# Editing a helical minibinder against an ESAT-6-like protein

Target, an ESAT-6-like protein from Bacillota: MAGSKFSVETNALKKSSQFIKDKTSNYEAQVKNLYAEIANLRAEWQGQSSDTFNNKIEGYRNDFQELSKVLQTYSDFLKTTAERYEKTENAIKDSANSLNVGK

Starting binder, 84 residues: MEENFDELLERLRKRIKKARKSGNKDAAKILKLVLEYIRAYLKVKSEVVDEVEEVSREIGSEEAKELLEQMKEVLDRMEERLSS

Predicted starting complex, target first:
Amino acid sequence: MAGSKFSVETNALKKSSQFIKDKTSNYEAQVKNLYAEIANLRAEWQGQSSDTFNNKIEGYRNDFQELSKVLQTYSDFLKTTAERYEKTENAIKDSANSLNVGK
Amino acid sequence: MEENFDELLERLRKRIKKARKSGNKDAAKILKLVLEYIRAYLKVKSEVVDEVEEVSREIGSEEAKELLEQMKEVLDRMEERLSS
Repeated sequence: MAGSKFSVETNALKKSSQFIKDKTSNYEAQVKNLYAEIANLRAEWQGQSSDTFNNKIEGYRNDFQELSKVLQTYSDFLKTTAERYEKTENAIKDSANSLNVGK
Repeated sequence: MEENFDELLERLRKRIKKARKSGNKDAAKILKLVLEYIRAYLKVKSEVVDEVEEVSREIGSEEAKELLEQMKEVLDRMEERLSS
């Protein structure tokens, strides 16, 4: 059924879910690489590091993890919502076909 | 705010320059990586948050609103941490 508002919303939800998921995955990879590099630098570092700087770095890591979790949850929510819309759309089509059979 | 992030980035650039002048190459490199982290965060905020807000408006469900608010709370905390 071309042009259905239901179909347009469903496709848009799927696209948005995948977009958010892909961007979040790239973001997680960037953060992972950043913290691996920080760990390598600290392993080579024989001197003192500022407690304030280290606290900020670990705080940013925790915030990244929370943000990634919320974004992945949102992406999963969009995917589930699109699947529910598809199920409802198919049920409407099936009901319409039953009516057309003449009962 | 953009002004707050611009000021933070400028302070980080100055700390990197100071660390280089004192010969502390490890500190300069770590600070540069933190700068790149903040830039990546800001890019995701501008690209992904706009999409989430637009889609949440279209759905209009309470579930979408709750997830959007959770996302905004995390972003606000990150911005406060970056400003302090």

The site was a long, mostly helical face of the target. Its hydrophobic residues ran from W45 and F53 at one end, through Y60, F64, L67 and L71, to Y74, F77 and L78 at the other, with charged residues such as K23, K56 and D63 alongside. The binder laid its second and third helices along this face.

All structures and effects on binding described here were computed, not measured. Each step edited the best design so far, called the parent, and was compared with it.

## Step 1: R81->K

Binder R81, near the end of helix 3, lay against target G59 and Y60 and formed a salt bridge with D63. With lysine in its place, the modelled interface was essentially unchanged, and the parent was kept.

K81 retained the bridge to target D63 and the contact with Y60. Either long, positively charged side chain apparently served here.

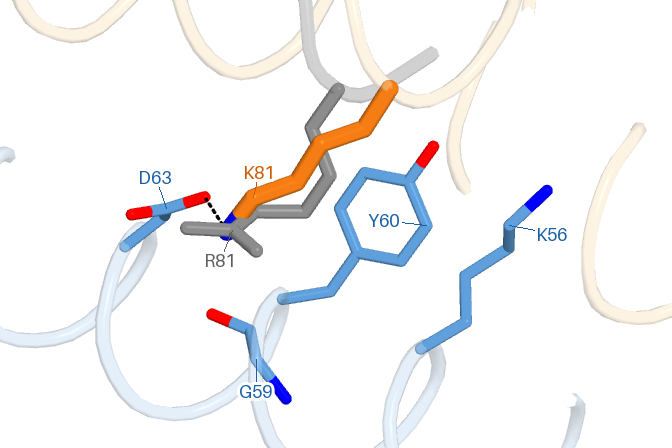
R81->K beside target K56, G59, Y60 and D63, with the old side chain gray, the new one orange and target residues blue. Here and below, any dashes link polar atoms that lie close in one sampled model; the discussion ignores those that don't recur across predictions.

## Step 2: A27->E and R77->L

Binder A27 in helix 2 touched target W45, while binder R77 in helix 3 formed salt bridges with target D63 and E66. The two edits left the modelled interface about where it was, and neither was retained.

Neither new side chain held a lasting contact with the target. The R77 bridges therefore seemed dispensable, although paired edits can mask each other's effects.

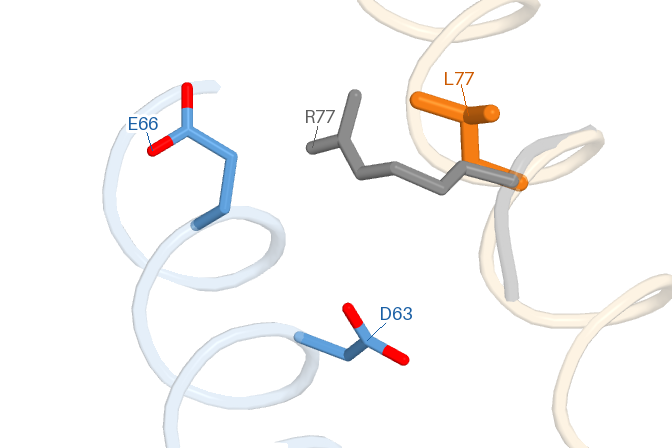
R77->L with target D63 and E66.

## Step 3: E63->W

In helix 3, binder E63 rested against target F77. The modelled interface deteriorated with tryptophan there, so the parent stayed.

W63 reached both T73 and F77 of the target, but binder L67 shifted from F77 to T73, and some contacts along helix 2 disappeared. The large ring may have displaced a neighbour that already fitted well.

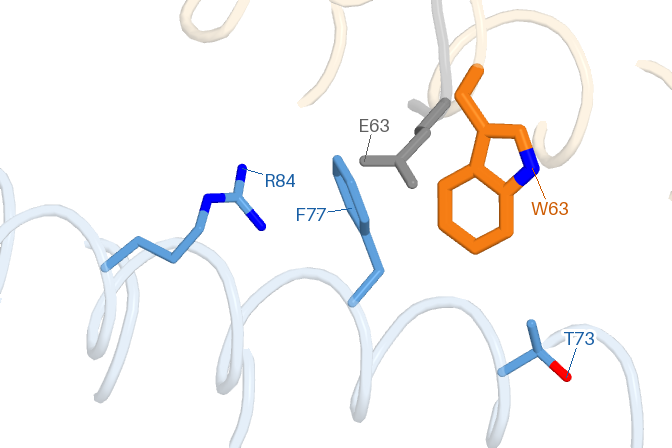
E63->W near target T73, F77 and R84.

## Step 4: M71->W

Binder M71, midway along helix 3, sat against target L71. Exchanging it for tryptophan made the modelled interface deteriorate, and the edit was dropped.

W71 touched target L67 instead. Binder V48 also lost target L71, and binder M78 lost target L67. A rigid indole probably could not fit where flexible methionine had, and so disturbed the surrounding packing.

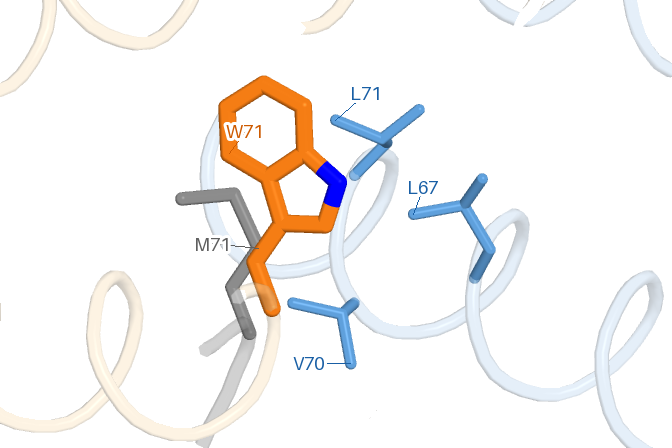
M71->W among target L67, V70 and L71.

## Step 5: V34->E

Binder V34 in helix 2 made hydrophobic contact with target I57 and Y60. With glutamate there, the modelled interface improved, and this design became the parent.

E34 traded that packing for a salt bridge with target K56. Other contacts rearranged too, with binder Y37 gaining a hydrogen bond to target D63. The likely gain was charge pairing: a position that looked hydrophobic lay within reach of a lysine, given a longer, acidic side chain.

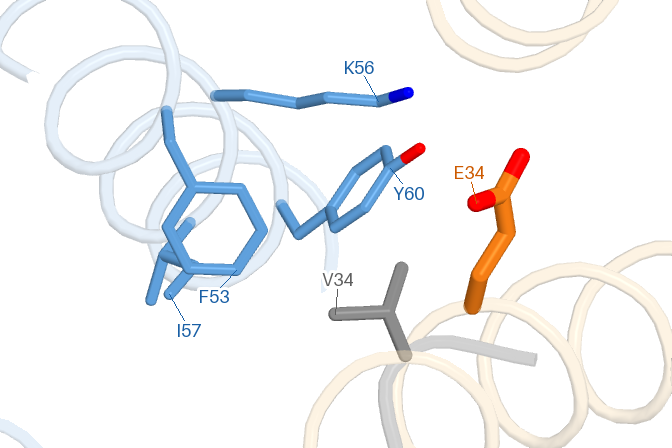
V34->E with target F53, K56, I57 and Y60.

## Step 6: V55->W

Late in helix 2, binder V55 touched only target L78. Tryptophan improved the modelled interface and was carried forward with E34.

W55 kept target L78, spread across E9, A12, L13 and S16, and formed a hydrogen bond to S16. There was apparently room here for a broad ring to cover a surface that valine could not reach.

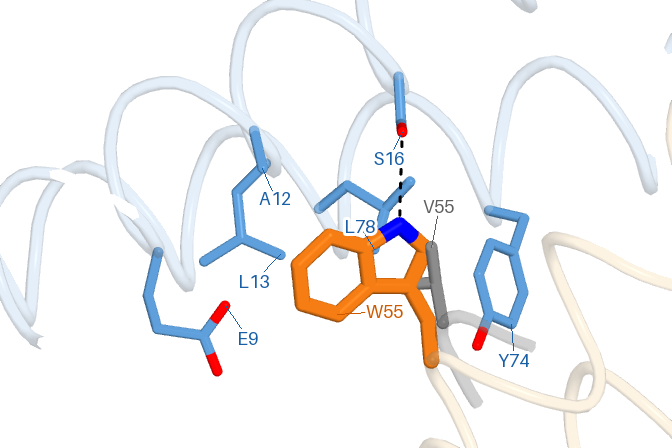
V55->W beside target E9, A12, L13, S16, Y74 and L78.

## Step 7: L33->I

In this parent, binder L33 in helix 2 contacted target L34, Y35, I57, Y60 and F64. The modelled interface held steady on changing it to isoleucine, and leucine stayed.

I33 kept target L34, Y35 and Y60, gave up I57 and F64, and picked up I38. This hydrophobic patch seemed to accept either pattern of branching.

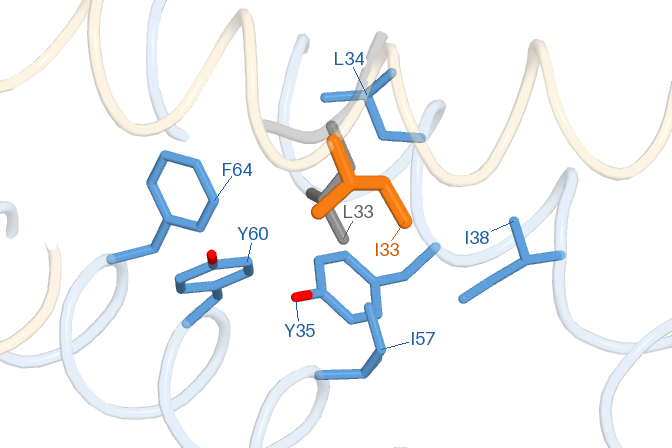
L33->I among target L34, Y35, I38, I57, Y60 and F64.

## Step 8: Q70->V and R81->Y

Both edits fell in helix 3. Binder Q70 only grazed target V70, whereas binder R81 lay against target G59 and Y60, hydrogen-bonded to the G59 backbone and paired with D63. The modelled interface deteriorated, and both edits were discarded.

The new valine settled against target V70, but Y81 merely brushed target G59 and D63. Losing the positive charge was a plausible cause, since lysine had been tolerated, but neither edit was tested alone.

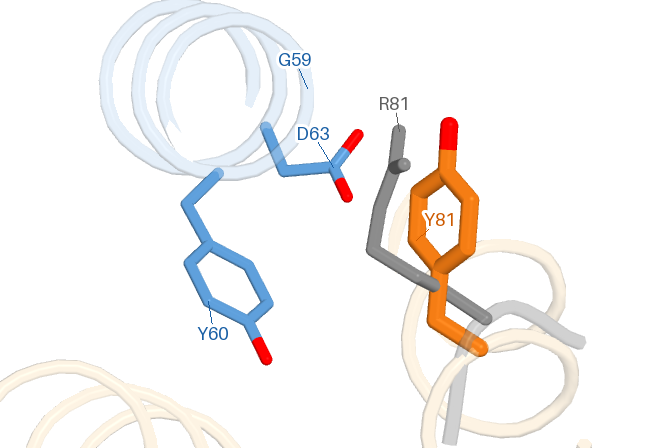
R81->Y with target G59, Y60 and D63.

## Step 9: S61->W

Binder S61, in the loop between helices 2 and 3, made only glancing contact with target F77. Tryptophan brought a large deterioration in the modelled interface and was not kept.

W61 lay against target F77 and T81, while binder I59 lost T81. That exchange hardly explained so large an effect. Possibly the turn needed a small residue to position the two helices.

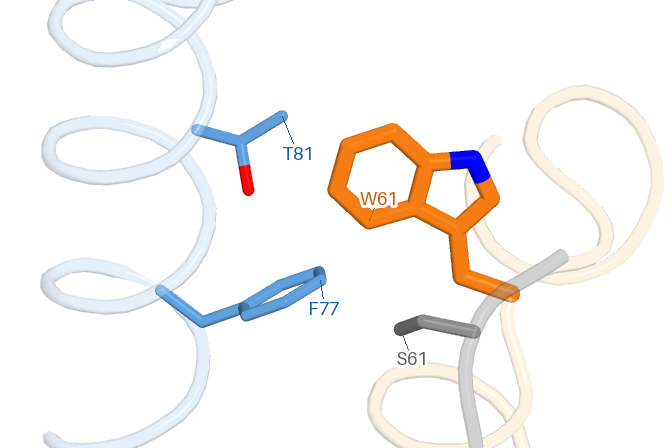
S61->W near target F77 and T81.

## Step 10: L33->V

Binder L33, still touching target L34, Y35, I57, Y60 and F64, was shortened to valine. Little changed in the quality of the modelled interface, so the parent remained.

V33 contacted target Y35, I38 and I57. Together with the isoleucine result, this suggested that the exact shape of the aliphatic side chain mattered little here.

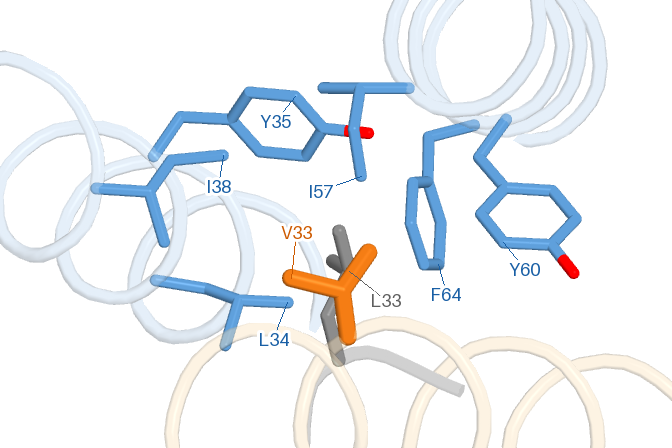
L33->V with target L34, Y35, I38, I57, Y60 and F64.

## Step 11: V52->P

Within helix 2, binder V52 leaned on target Y74 and shared a backbone hydrogen bond with it. The modelled interface deteriorated sharply with proline, and valine was retained.

P52 had no stable target contact, and binder S56 also lost its hydrogen bonds to target Y74. Proline lacks the amide hydrogen that a helix uses, so it probably distorted the segment holding this tyrosine.

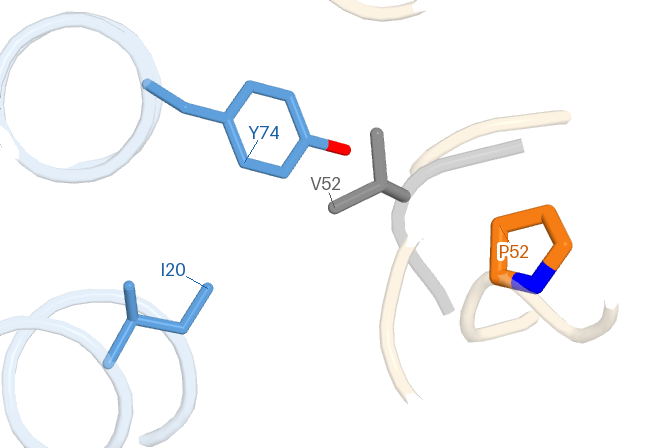
V52->P beside target I20 and Y74.

## Step 12: E36->V and R77->T

Binder E36 in helix 2 touched target L34, and binder R77 formed a salt bridge with target D63. After both edits the modelled interface was about as good as before, and the parent stood.

V36 kept target L34 and added F64, while T77 scarcely reached target D63. Again the R77 bridge was lost at no net cost, though the valine could have compensated.

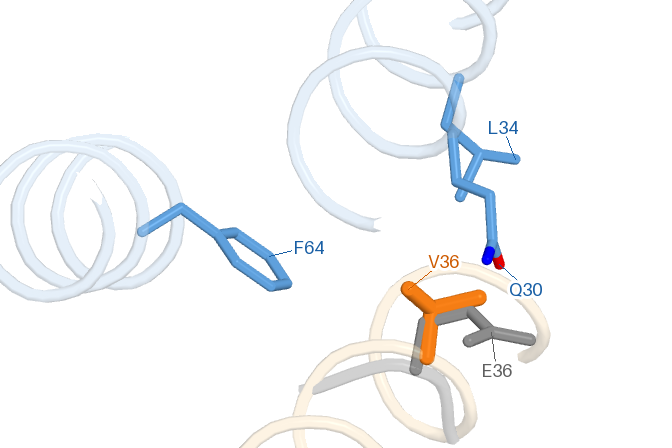
E36->V with target Q30, L34 and F64.

## Step 13: A40->I and L82->M

Binder A40, midway along helix 2, touched target Y27, while binder L82 in helix 3 had no consistent partner in this parent. Together the edits improved the modelled interface, and both entered the parent.

I40 covered target Y27, Q30 and V31, whereas M82 only skimmed target Y60. The contacts pointed to isoleucine filling space that alanine had left open, but the two contributions were not separated.

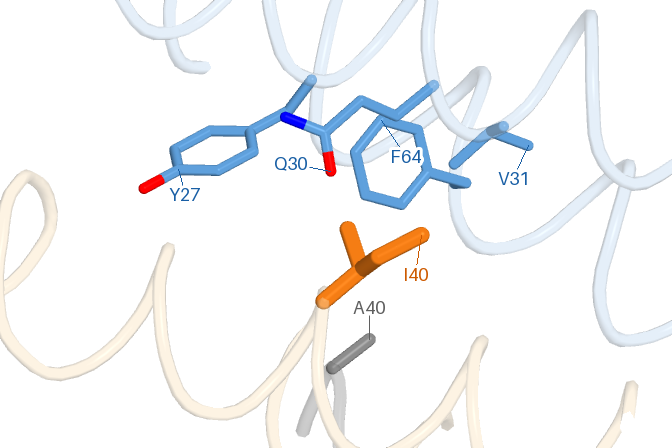
A40->I near target Y27, Q30, V31 and F64, with the old binder laid onto the new pose.

## Step 14: W55->F

Binder W55 covered target A12, L13, S16, Y74 and L78 and hydrogen-bonded to S16. When it became phenylalanine, the modelled interface deteriorated, so tryptophan stayed.

F55 still touched target L13, S16 and L78 but lost A12, Y74 and the hydrogen bond. Since both valine and phenylalanine fell short, the indole's breadth, its NH donor or both probably mattered.

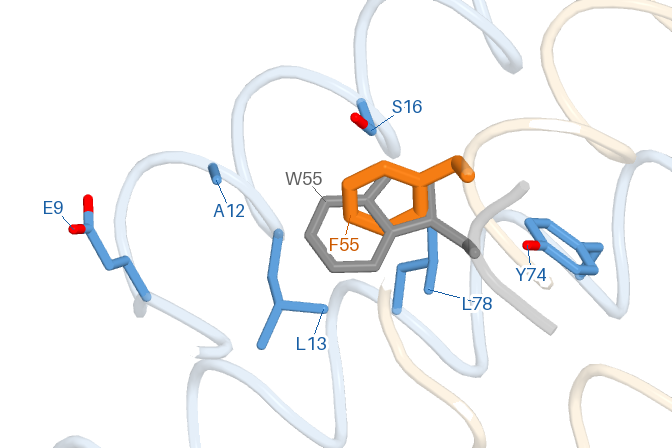
W55->F with target E9, A12, L13, S16, Y74 and L78.

## Step 15: K25->R and M78->L

Binder K25 in helix 2 had no regular target contact, while binder M78 in helix 3 lay against target D63, F64 and L67. The modelled interface neither improved nor deteriorated appreciably, and the pair was set aside.

R25 found no partner, and L78 kept only target D63. The contacts did not explain why this thinner packing cost so little.

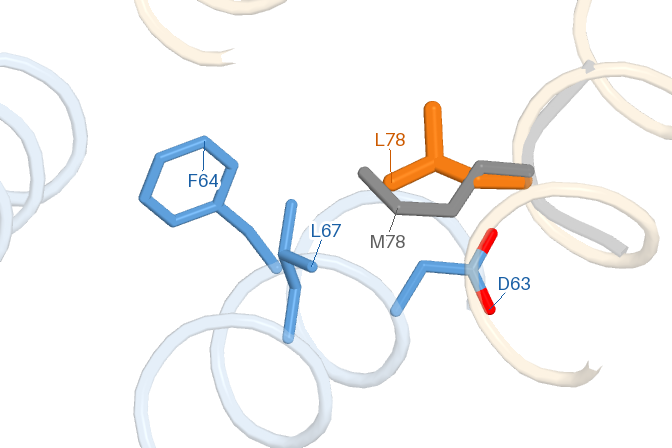
M78->L beside target D63, F64 and L67.

## Step 16: K25->R

Binder K25, which lay clear of the target, was changed to arginine alone. The modelled interface stayed level, and the parent was kept.

R25 again made no lasting contact, as expected for a conservative edit away from the interface. By inference, M78->L had also been roughly neutral.

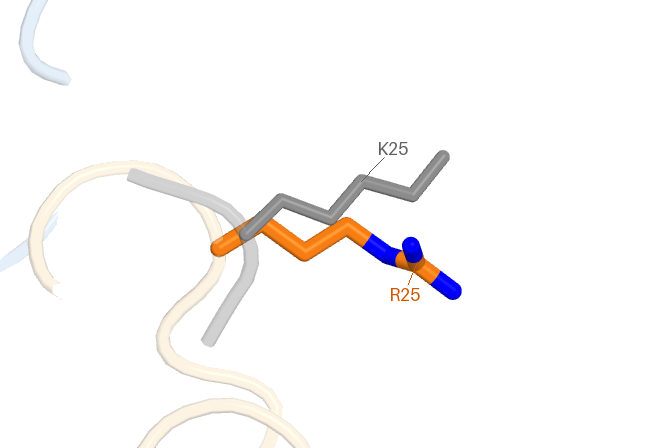
K25->R, with no target residue close enough to be drawn.

## The final design

The best design came from step 13 and carried V34->E, A40->I, V55->W and L82->M. Its modelled interface was greatly improved over the start and was predicted with confidence.

Final binder: MEENFDELLERLRKRIKKARKSGNKDAAKILKLELEYIRIYLKVKSEVVDEVEEWSREIGSEEAKELLEQMKEVLDRMEERMSS

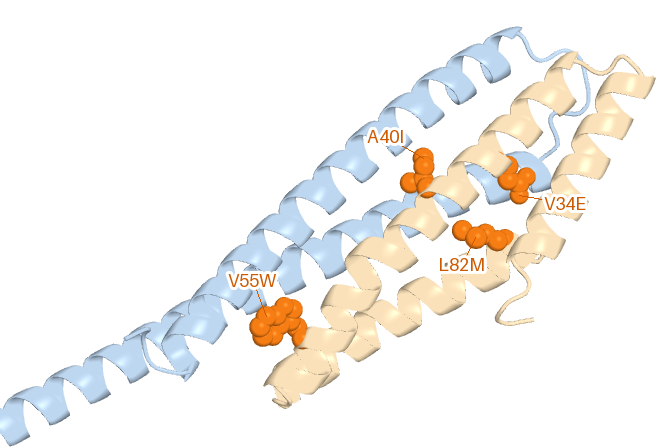
The final complex, with the target pale blue, the binder pale orange and side chains that differ from the start as orange spheres.

## What this target wanted from a binder

The predictions favored a continuous helix 2 with side chains matched to each stretch of the site. They preferred glutamate at binder position 34, pairing with target K56, and tryptophan at 55, spanning target A12, L13, Y74 and L78 while bonding to S16. Isoleucine at 40, against target Y27, Q30 and V31, was favored in company with methionine at 82.

The preferred design also kept binder V52 and S56 on target Y74, a flexible M71 against target L71, and a positive residue at 81 facing target D63. Binder I30, V48 and L67 supplied further hydrophobic packing, and E47 paired with target K23, though these were never varied. Binder position 33 accepted leucine, isoleucine or valine, and the edits tried at 25, 27, 36, 77 and 78 made little net difference.

The predictions most strongly disfavored proline at binder position 52 and tryptophan in the loop at 61. They also argued against tryptophan at 63 or 71, phenylalanine in place of W55, and the pairing of Q70->V with R81->Y. Added bulk seemed to help where it reached uncovered target surface, and to hurt where it competed with neighbours already in place.